Nanobody designs against elongation factor 1-beta

The target was elongation factor 1-beta from a Thermoplasmatales archaeon.

Target sequence: MGKVAIKFKLMPSDVSLNLESIKEQADKIMPHYAKIVKKEISPVAFGLKALFLTVVMPDQSPDEIVEKLEKIEGIESVTVEEVGLI

Starting nanobody, numbered sequentially along the chain: QVQLQESGGGLVQAGGSLRLSCAASGRTSNILAVGWFRQAPGKEREFVAAIFWKTGSTKYVDSVKGRFTISRDNSKNTVYLEMNSLKPEDTAVYYCGALALDVLRNGRRVLYIYWGQGTQVTVSS

Predicted structure:
């Protein structure tokens, strides 16, 4: 019944995407009930880096957040990596 | 599904050159990138080079920069790795990998990696 921390992985379609600029776009699209508490850029595969967002939100489906993040230009896929209770 | 077939491996003396080919078939329209990886005995598979479909951007591991060139033939789904100034340390099985997008029934986008069978490159001193 409390809040959860969910880690999202945002994969770009190309190495040319500036993931630092995506951090700010992520803040703008986040629903009012959710707060980004951590942003990390880390290598993943094929010379690509991914943006990882840790979000605190109510214990409910992350699907709305995934849908919003997938719409950011240059983001190819969004997956949930971890879920943790607070 | 994407199938990958490598070719062009062989035995070459140090300082020599080889060209590897990776032919992609099947559902190739959803490929985002193709890369070359290599695995020496007793080691994990390591990234060598990649080319991205949308922009033609390339990435290389530092140890091959200036010696290896990745390229693509647009009229065929074929990617090449030109290997010049080969060193004994380049000896490995070279694998082609394809990063491809699937869209699931629920509209979710998922990235998947397809692998070829590998081609042996041996560089003698």

All structures and outcomes here came from computation, and no affinity was measured.

The first mutant combined Phe52Asn and Ser57Asn in the nanobody's CDR2. Phe52 had rested against target Asp14, Val15 and Leu48, and Ser57 had hydrogen-bonded to Asp14. Predicted binding was greatly reduced. The mutant could not be placed reliably, perhaps because a small, polar asparagine covered the greasy Val15 and Leu48 poorly, though either change could have been responsible.

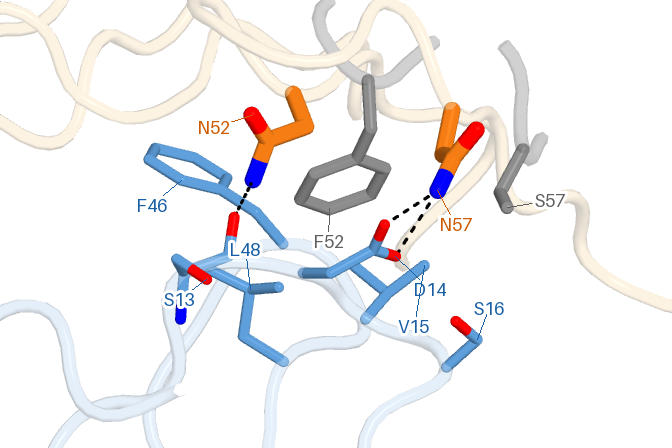
Phe52Asn and Ser57Asn near target Asp14, Val15 and Leu48, with old side chains gray, new ones orange and target residues blue. Only one of the repeated predictions is pictured each time, with dashes for its possible hydrogen bonds; some don't hold up in repeat predictions, and the text doesn't count them.

Ala50Leu in CDR2 was paired with Gly97Lys in CDR3. Ala50 had touched target Phe46, which Gly97 only grazed. This mutant was expected to be a much weaker binder. No dependable complex emerged, possibly because larger side chains filled the space that Phe46 needed.

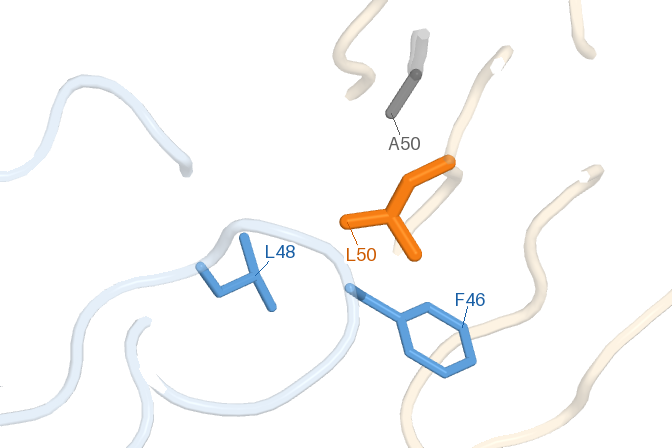
Ala50Leu beside target Phe46 and Leu48.

Leu32Ile in CDR1 and Leu101Arg in CDR3 replaced leucines that both lay against target Glu76. Computed binding went up, and this mutant became the parent sequence. Ile32 reached target Ser13 as well as Glu76, while Arg101 formed a salt bridge with Glu76. A positive partner probably suited that carboxylate better than leucine had, although the changes were not tested separately.

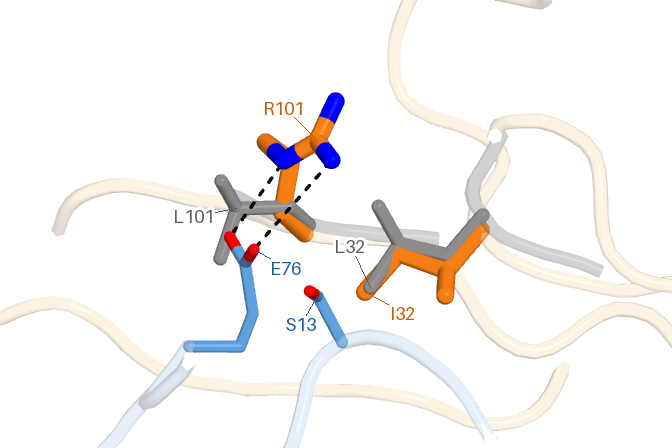
Leu32Ile and Leu101Arg with target Ser13 and Glu76.

Leu99Met and Ile113Phe altered CDR3 residues that both leaned on target Phe46. Predicted binding was essentially unchanged, so the parent sequence was kept. Both new side chains still met Phe46, and Met99 also reached target Leu48. These hydrophobic replacements seemed to do the same job as the originals.

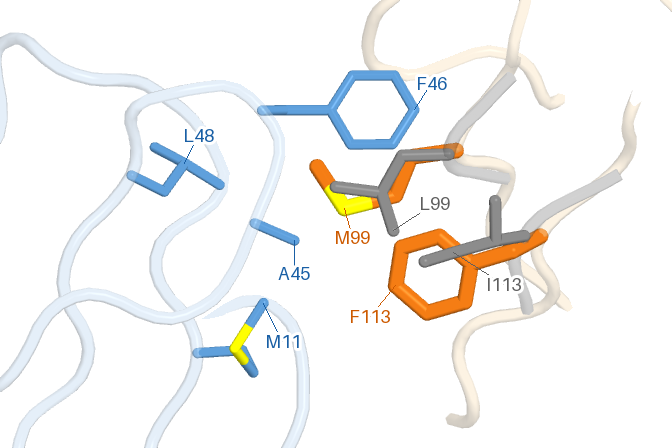
Leu99Met and Ile113Phe around target Phe46 and Leu48.

Arg108Tyr, Val110Trp and Ile113Asn came together in CDR3. Arg108 had formed salt bridges with target Asp63 and Glu70 and touched Val66, Val110 had brushed Ser77, and Ile113 had contacted Phe46. The combination was predicted to be very harmful. The mutant's position on the target became uncertain. Lost charge pairing, tryptophan's bulk or a polar group beside Phe46 could each have contributed.

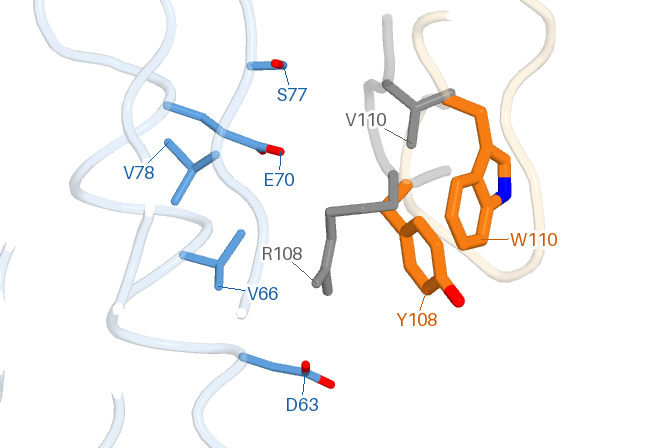
Arg108Tyr and Val110Trp overlaid on the parent's pose, near target Asp63, Val66, Glu70 and Ser77.

Ala33Lys in CDR1 and Lys54His in CDR2 changed residues that had only skimmed target Phe46 and Asp14, respectively. Computed binding fell sharply, leaving no trustworthy model of the complex. A long, charged lysine may have fitted badly beside Phe46, while histidine gave up most of the positive charge near Asp14.

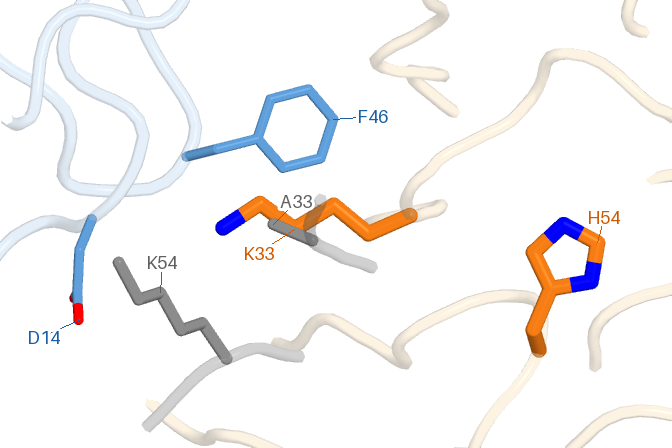
Ala33Lys and Lys54His with target Phe46 and Asp14.

In CDR3, Leu99Phe replaced a neighbor of target Phe46, and Arg108Gly removed the side chain that met Asp63, Val66 and Glu70. The pair was expected to hurt badly. Phe99 touched target Met11, Phe46 and Leu48, but Gly108 made no lasting contact, and nanobody Arg109 lost its hydrogen bond to the Glu70 backbone. The extra hydrophobic contact apparently could not offset a looser hold on the acidic helix.

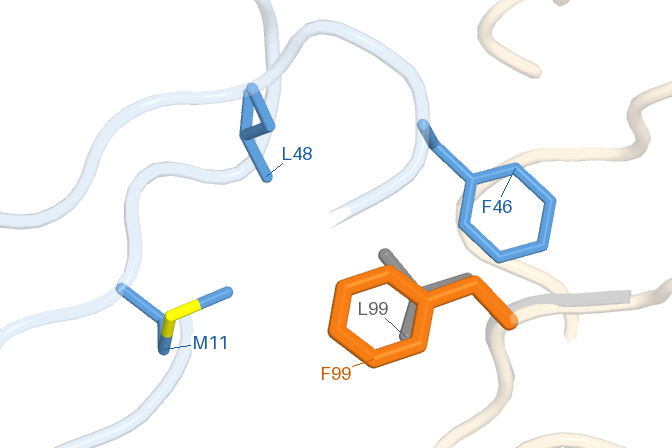
Leu99Phe among target Met11, Phe46 and Leu48.

Ala33Ile enlarged a residue at the edge of target Phe46, while Thr55His in CDR2 replaced one that hydrogen-bonded to Asp14. The resulting mutant was expected to be a weaker binder. Ile33 settled against Phe46 and His55 against target Ser13, but the nanobody shifted, and its Arg108 left Asp63 and Val66. The shift may have cost more than the new contacts supplied, and it was unclear which change caused it.

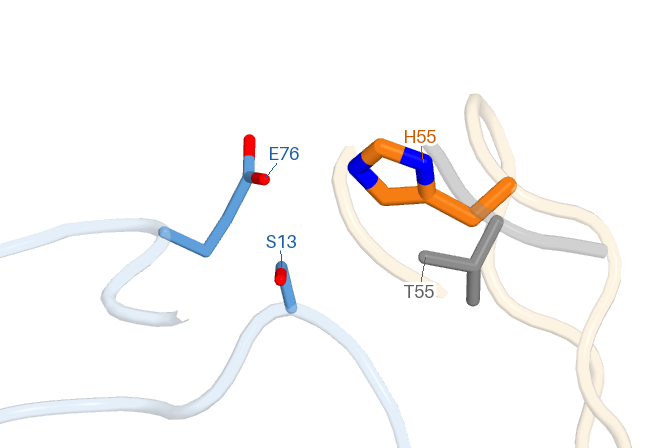
Thr55His near target Ser13 and Glu76, with the parent overlaid on the mutant's pose.

Gly35Ala in CDR1 accompanied Arg109Ser in CDR3. Gly35 had hardly reached target Phe46, whereas Arg109 had hydrogen-bonded to the backbone of Glu70, Ile75 and Glu76. Predicted binding was strongly reduced. Ala35 met Phe46, but Ser109 merely grazed Ser77. Serine was probably too short to replace arginine's hydrogen bonds, though crowding by the added methyl at 35 remained possible.

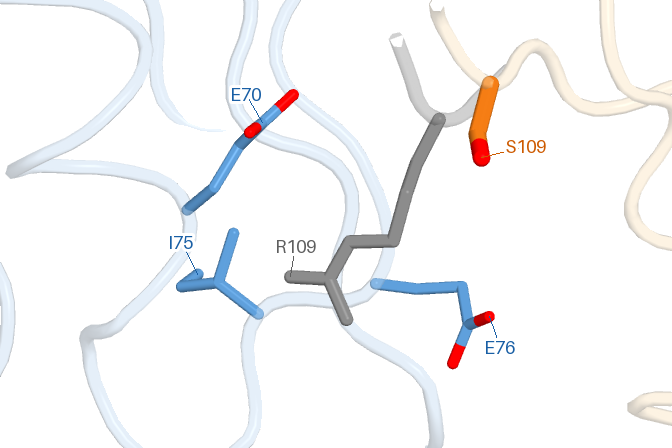
Arg109Ser with target Glu70, Ile75 and Glu76.

Lys54Arg, Gly97Trp and Val110Thr changed nanobody residues in marginal contact with target Asp14, Phe46 and Ser77, respectively. Together they were predicted to be severely harmful, and no convincing binding arrangement was found. Tryptophan in place of glycine was the most drastic change and, like lysine before it, may have crowded Phe46.

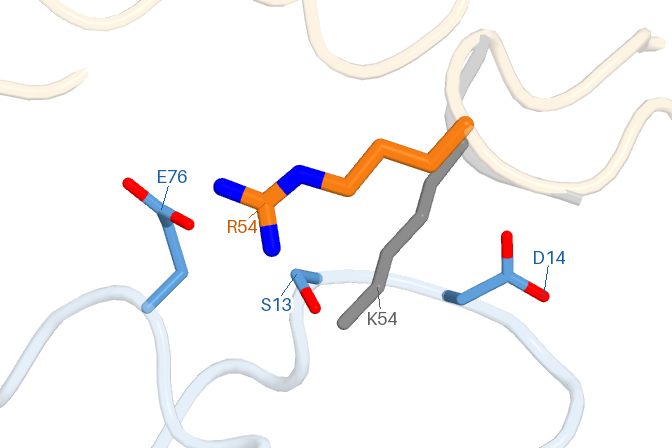
Lys54Arg overlaid on the parent's pose, near target Ser13, Asp14 and Glu76.

Phe52Met, Thr55Arg and Leu111Asp spanned CDR2 and CDR3. Phe52 had touched target Asp14, Val15, Phe46 and Leu48, Thr55 had hydrogen-bonded to Asp14, and Leu111 had lain against Met11 and Glu76. Predicted binding was improved, and all three changes entered the parent sequence. Met52 still covered Val15 and Leu48, Arg55 met Ser13 and Asp14, and Asp111 formed a salt bridge with target Lys9 and a hydrogen bond to Ser77. Nanobody Lys54 also paired with Glu76, although Arg108 let go of Asp63. Better charge matching was a plausible explanation, but no single change could be credited.

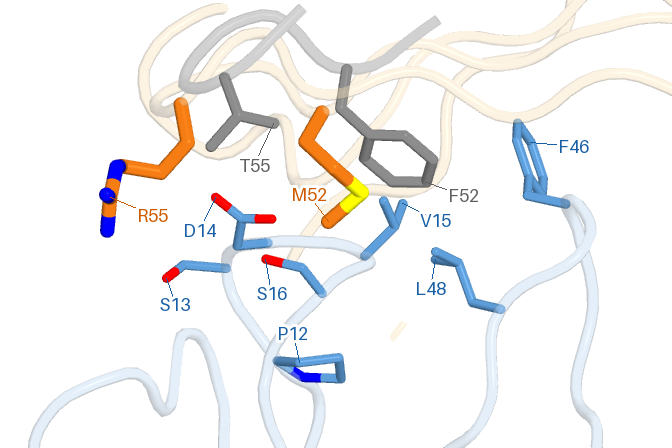
Phe52Met and Thr55Arg with target Ser13, Asp14, Val15 and Leu48.

Ala33Val was combined with Arg105Pro in CDR3. Ala33 had been just within reach of target Phe46 and Leu48, and Arg105 had no persistent target contact. The changes were expected to help, and both were carried forward. Val33 fitted against Phe46 and Leu48. Pro105 stayed clear of the target, but nearby Arg108 now touched target Val80 and Arg109 made a backbone-to-backbone hydrogen bond with it. Valine may have filled a small gap, proline may have steadied the loop, or both.

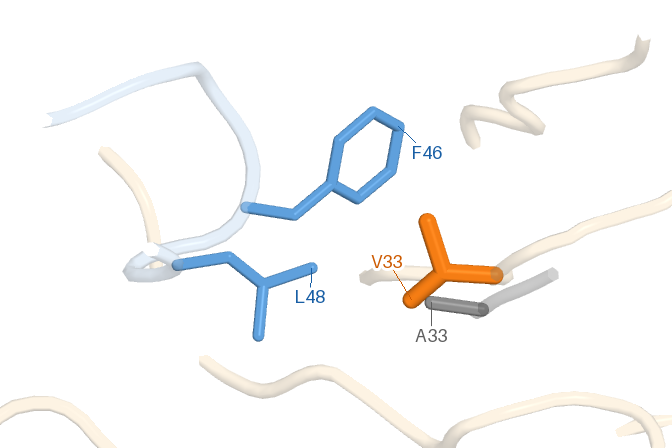
Ala33Val beside target Phe46 and Leu48.

Ile32Tyr replaced a residue lying against target Glu76 and Ser77, and Gly97Ile added a side chain at the fringe of Phe46. Computed binding went down steeply. The mutant had no well-defined place on the target. This again suggested little room at 97, although the tyrosine could also have been too large.

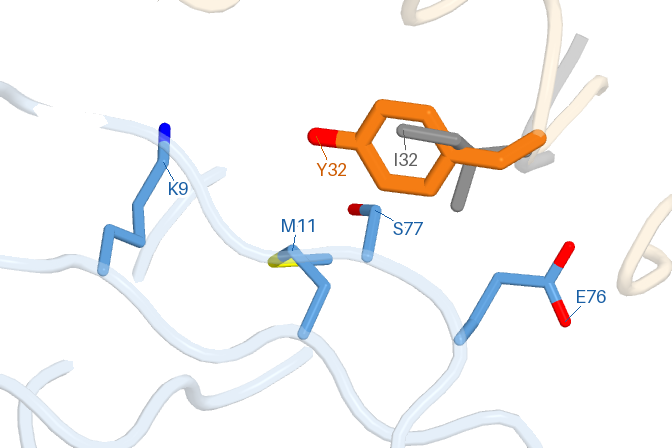
Ile32Tyr near target Met11, Glu76 and Ser77.

Met52Lys and Ile113Met came next. Met52 had contacted target Ser13, Val15 and Leu48, and Ile113 had contacted Phe46. This mutant was expected to be a far weaker binder and could not be positioned with confidence. Since 113 had tolerated another hydrophobic residue, the likelier cause was lysine's charge against Val15 and Leu48, echoing the earlier asparagine at 52.

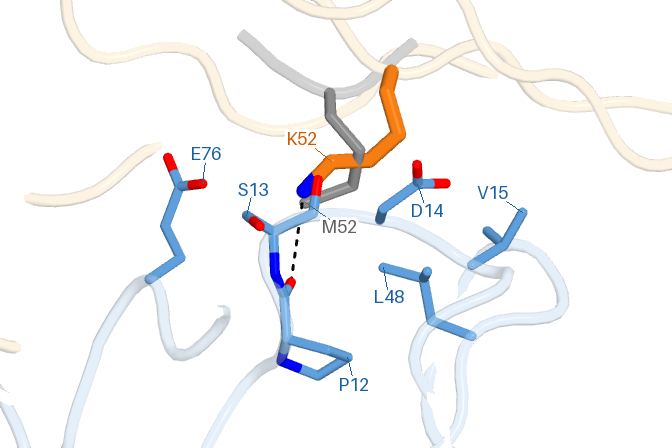
Met52Lys with target Ser13, Val15 and Leu48.

Thr58Ile in CDR2 was tested with Arg109Asp. Thr58 had lightly touched target Val15, while Arg109 had contacted Val66, formed a salt bridge with Glu70 and shared a backbone hydrogen bond with Val80. The pair was predicted to be harmful. Ile58 remained peripheral, but Asp109 put a negative charge near Glu70, and nanobody Arg101 lost its bonds to Glu76. Repulsion at 109 probably unsettled CDR3.

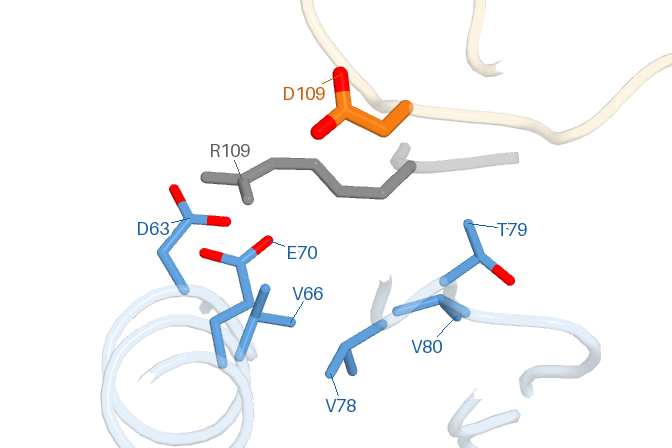
Arg109Asp with target Val66, Glu70 and Val80.

Ile32Val shortened the side chain touching target Glu76 and Ser77, and came with Thr58Ile at the margin of Val15. These changes were predicted to be harmless but brought no clear gain, so neither was kept. Val32 still met Glu76, and Ile58 again only brushed Val15. This suggested that Arg109Asp had caused the previous mutant's decline.

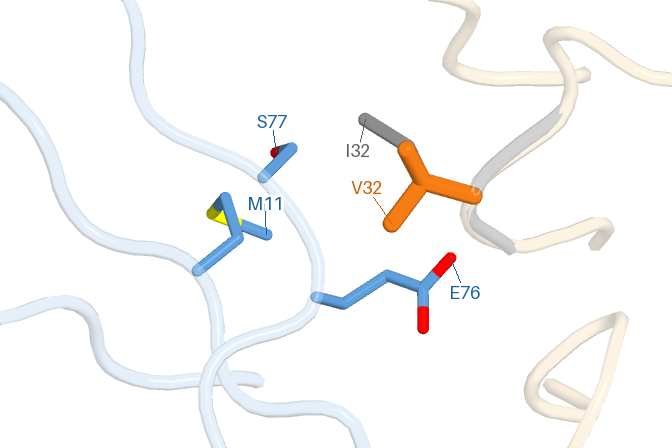
Ile32Val near target Glu76 and Ser77.

The best design carried Leu32Ile, Ala33Val, Phe52Met, Thr55Arg, Leu101Arg, Arg105Pro and Leu111Asp. It was expected to be a much stronger binder than the starting nanobody, and its interface was modelled with confidence.

Final sequence: QVQLQESGGGLVQAGGSLRLSCAASGRTSNIIVVGWFRQAPGKEREFVAAIMWKRGSTKYVDSVKGRFTISRDNSKNTVYLEMNSLKPEDTAVYYCGALARDVLPNGRRVDYIYWGQGTQVTVSS

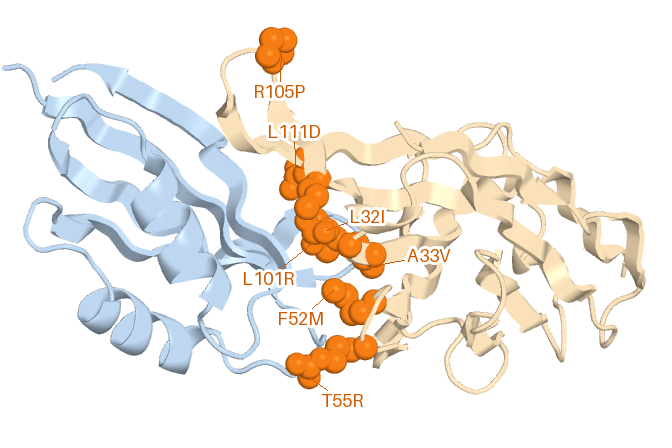
The whole final complex, with the target pale blue, the nanobody pale orange and side chains that differ from the start as orange spheres.

Overall, the predictions favored a snug hydrophobic pocket for target Phe46, lined by nanobody Val33, Phe37, Phe47, Ala50, Leu99 and Ile113. They favored keeping positions 35, 50 and 97 small, and a hydrophobic residue such as methionine at 52 to cover target Val15 and Leu48. Medium-sized aliphatic residues suited position 32.

Around this core, the predictions favored matching the target's charges: nanobody Lys54 and Arg101 for Glu76, Arg109 for Glu70, and Asp111 for Lys9. Arg108 and Arg109 also held the target's backbone around Val80, and every mutant lacking either arginine fared worse.

The changes to avoid appeared to be larger residues at 97, polar or charged residues facing the hydrophobic patch at 33, 52 or 113, and an acid at 109. Because changes were always made in combination, these preferences for individual positions remained inferences.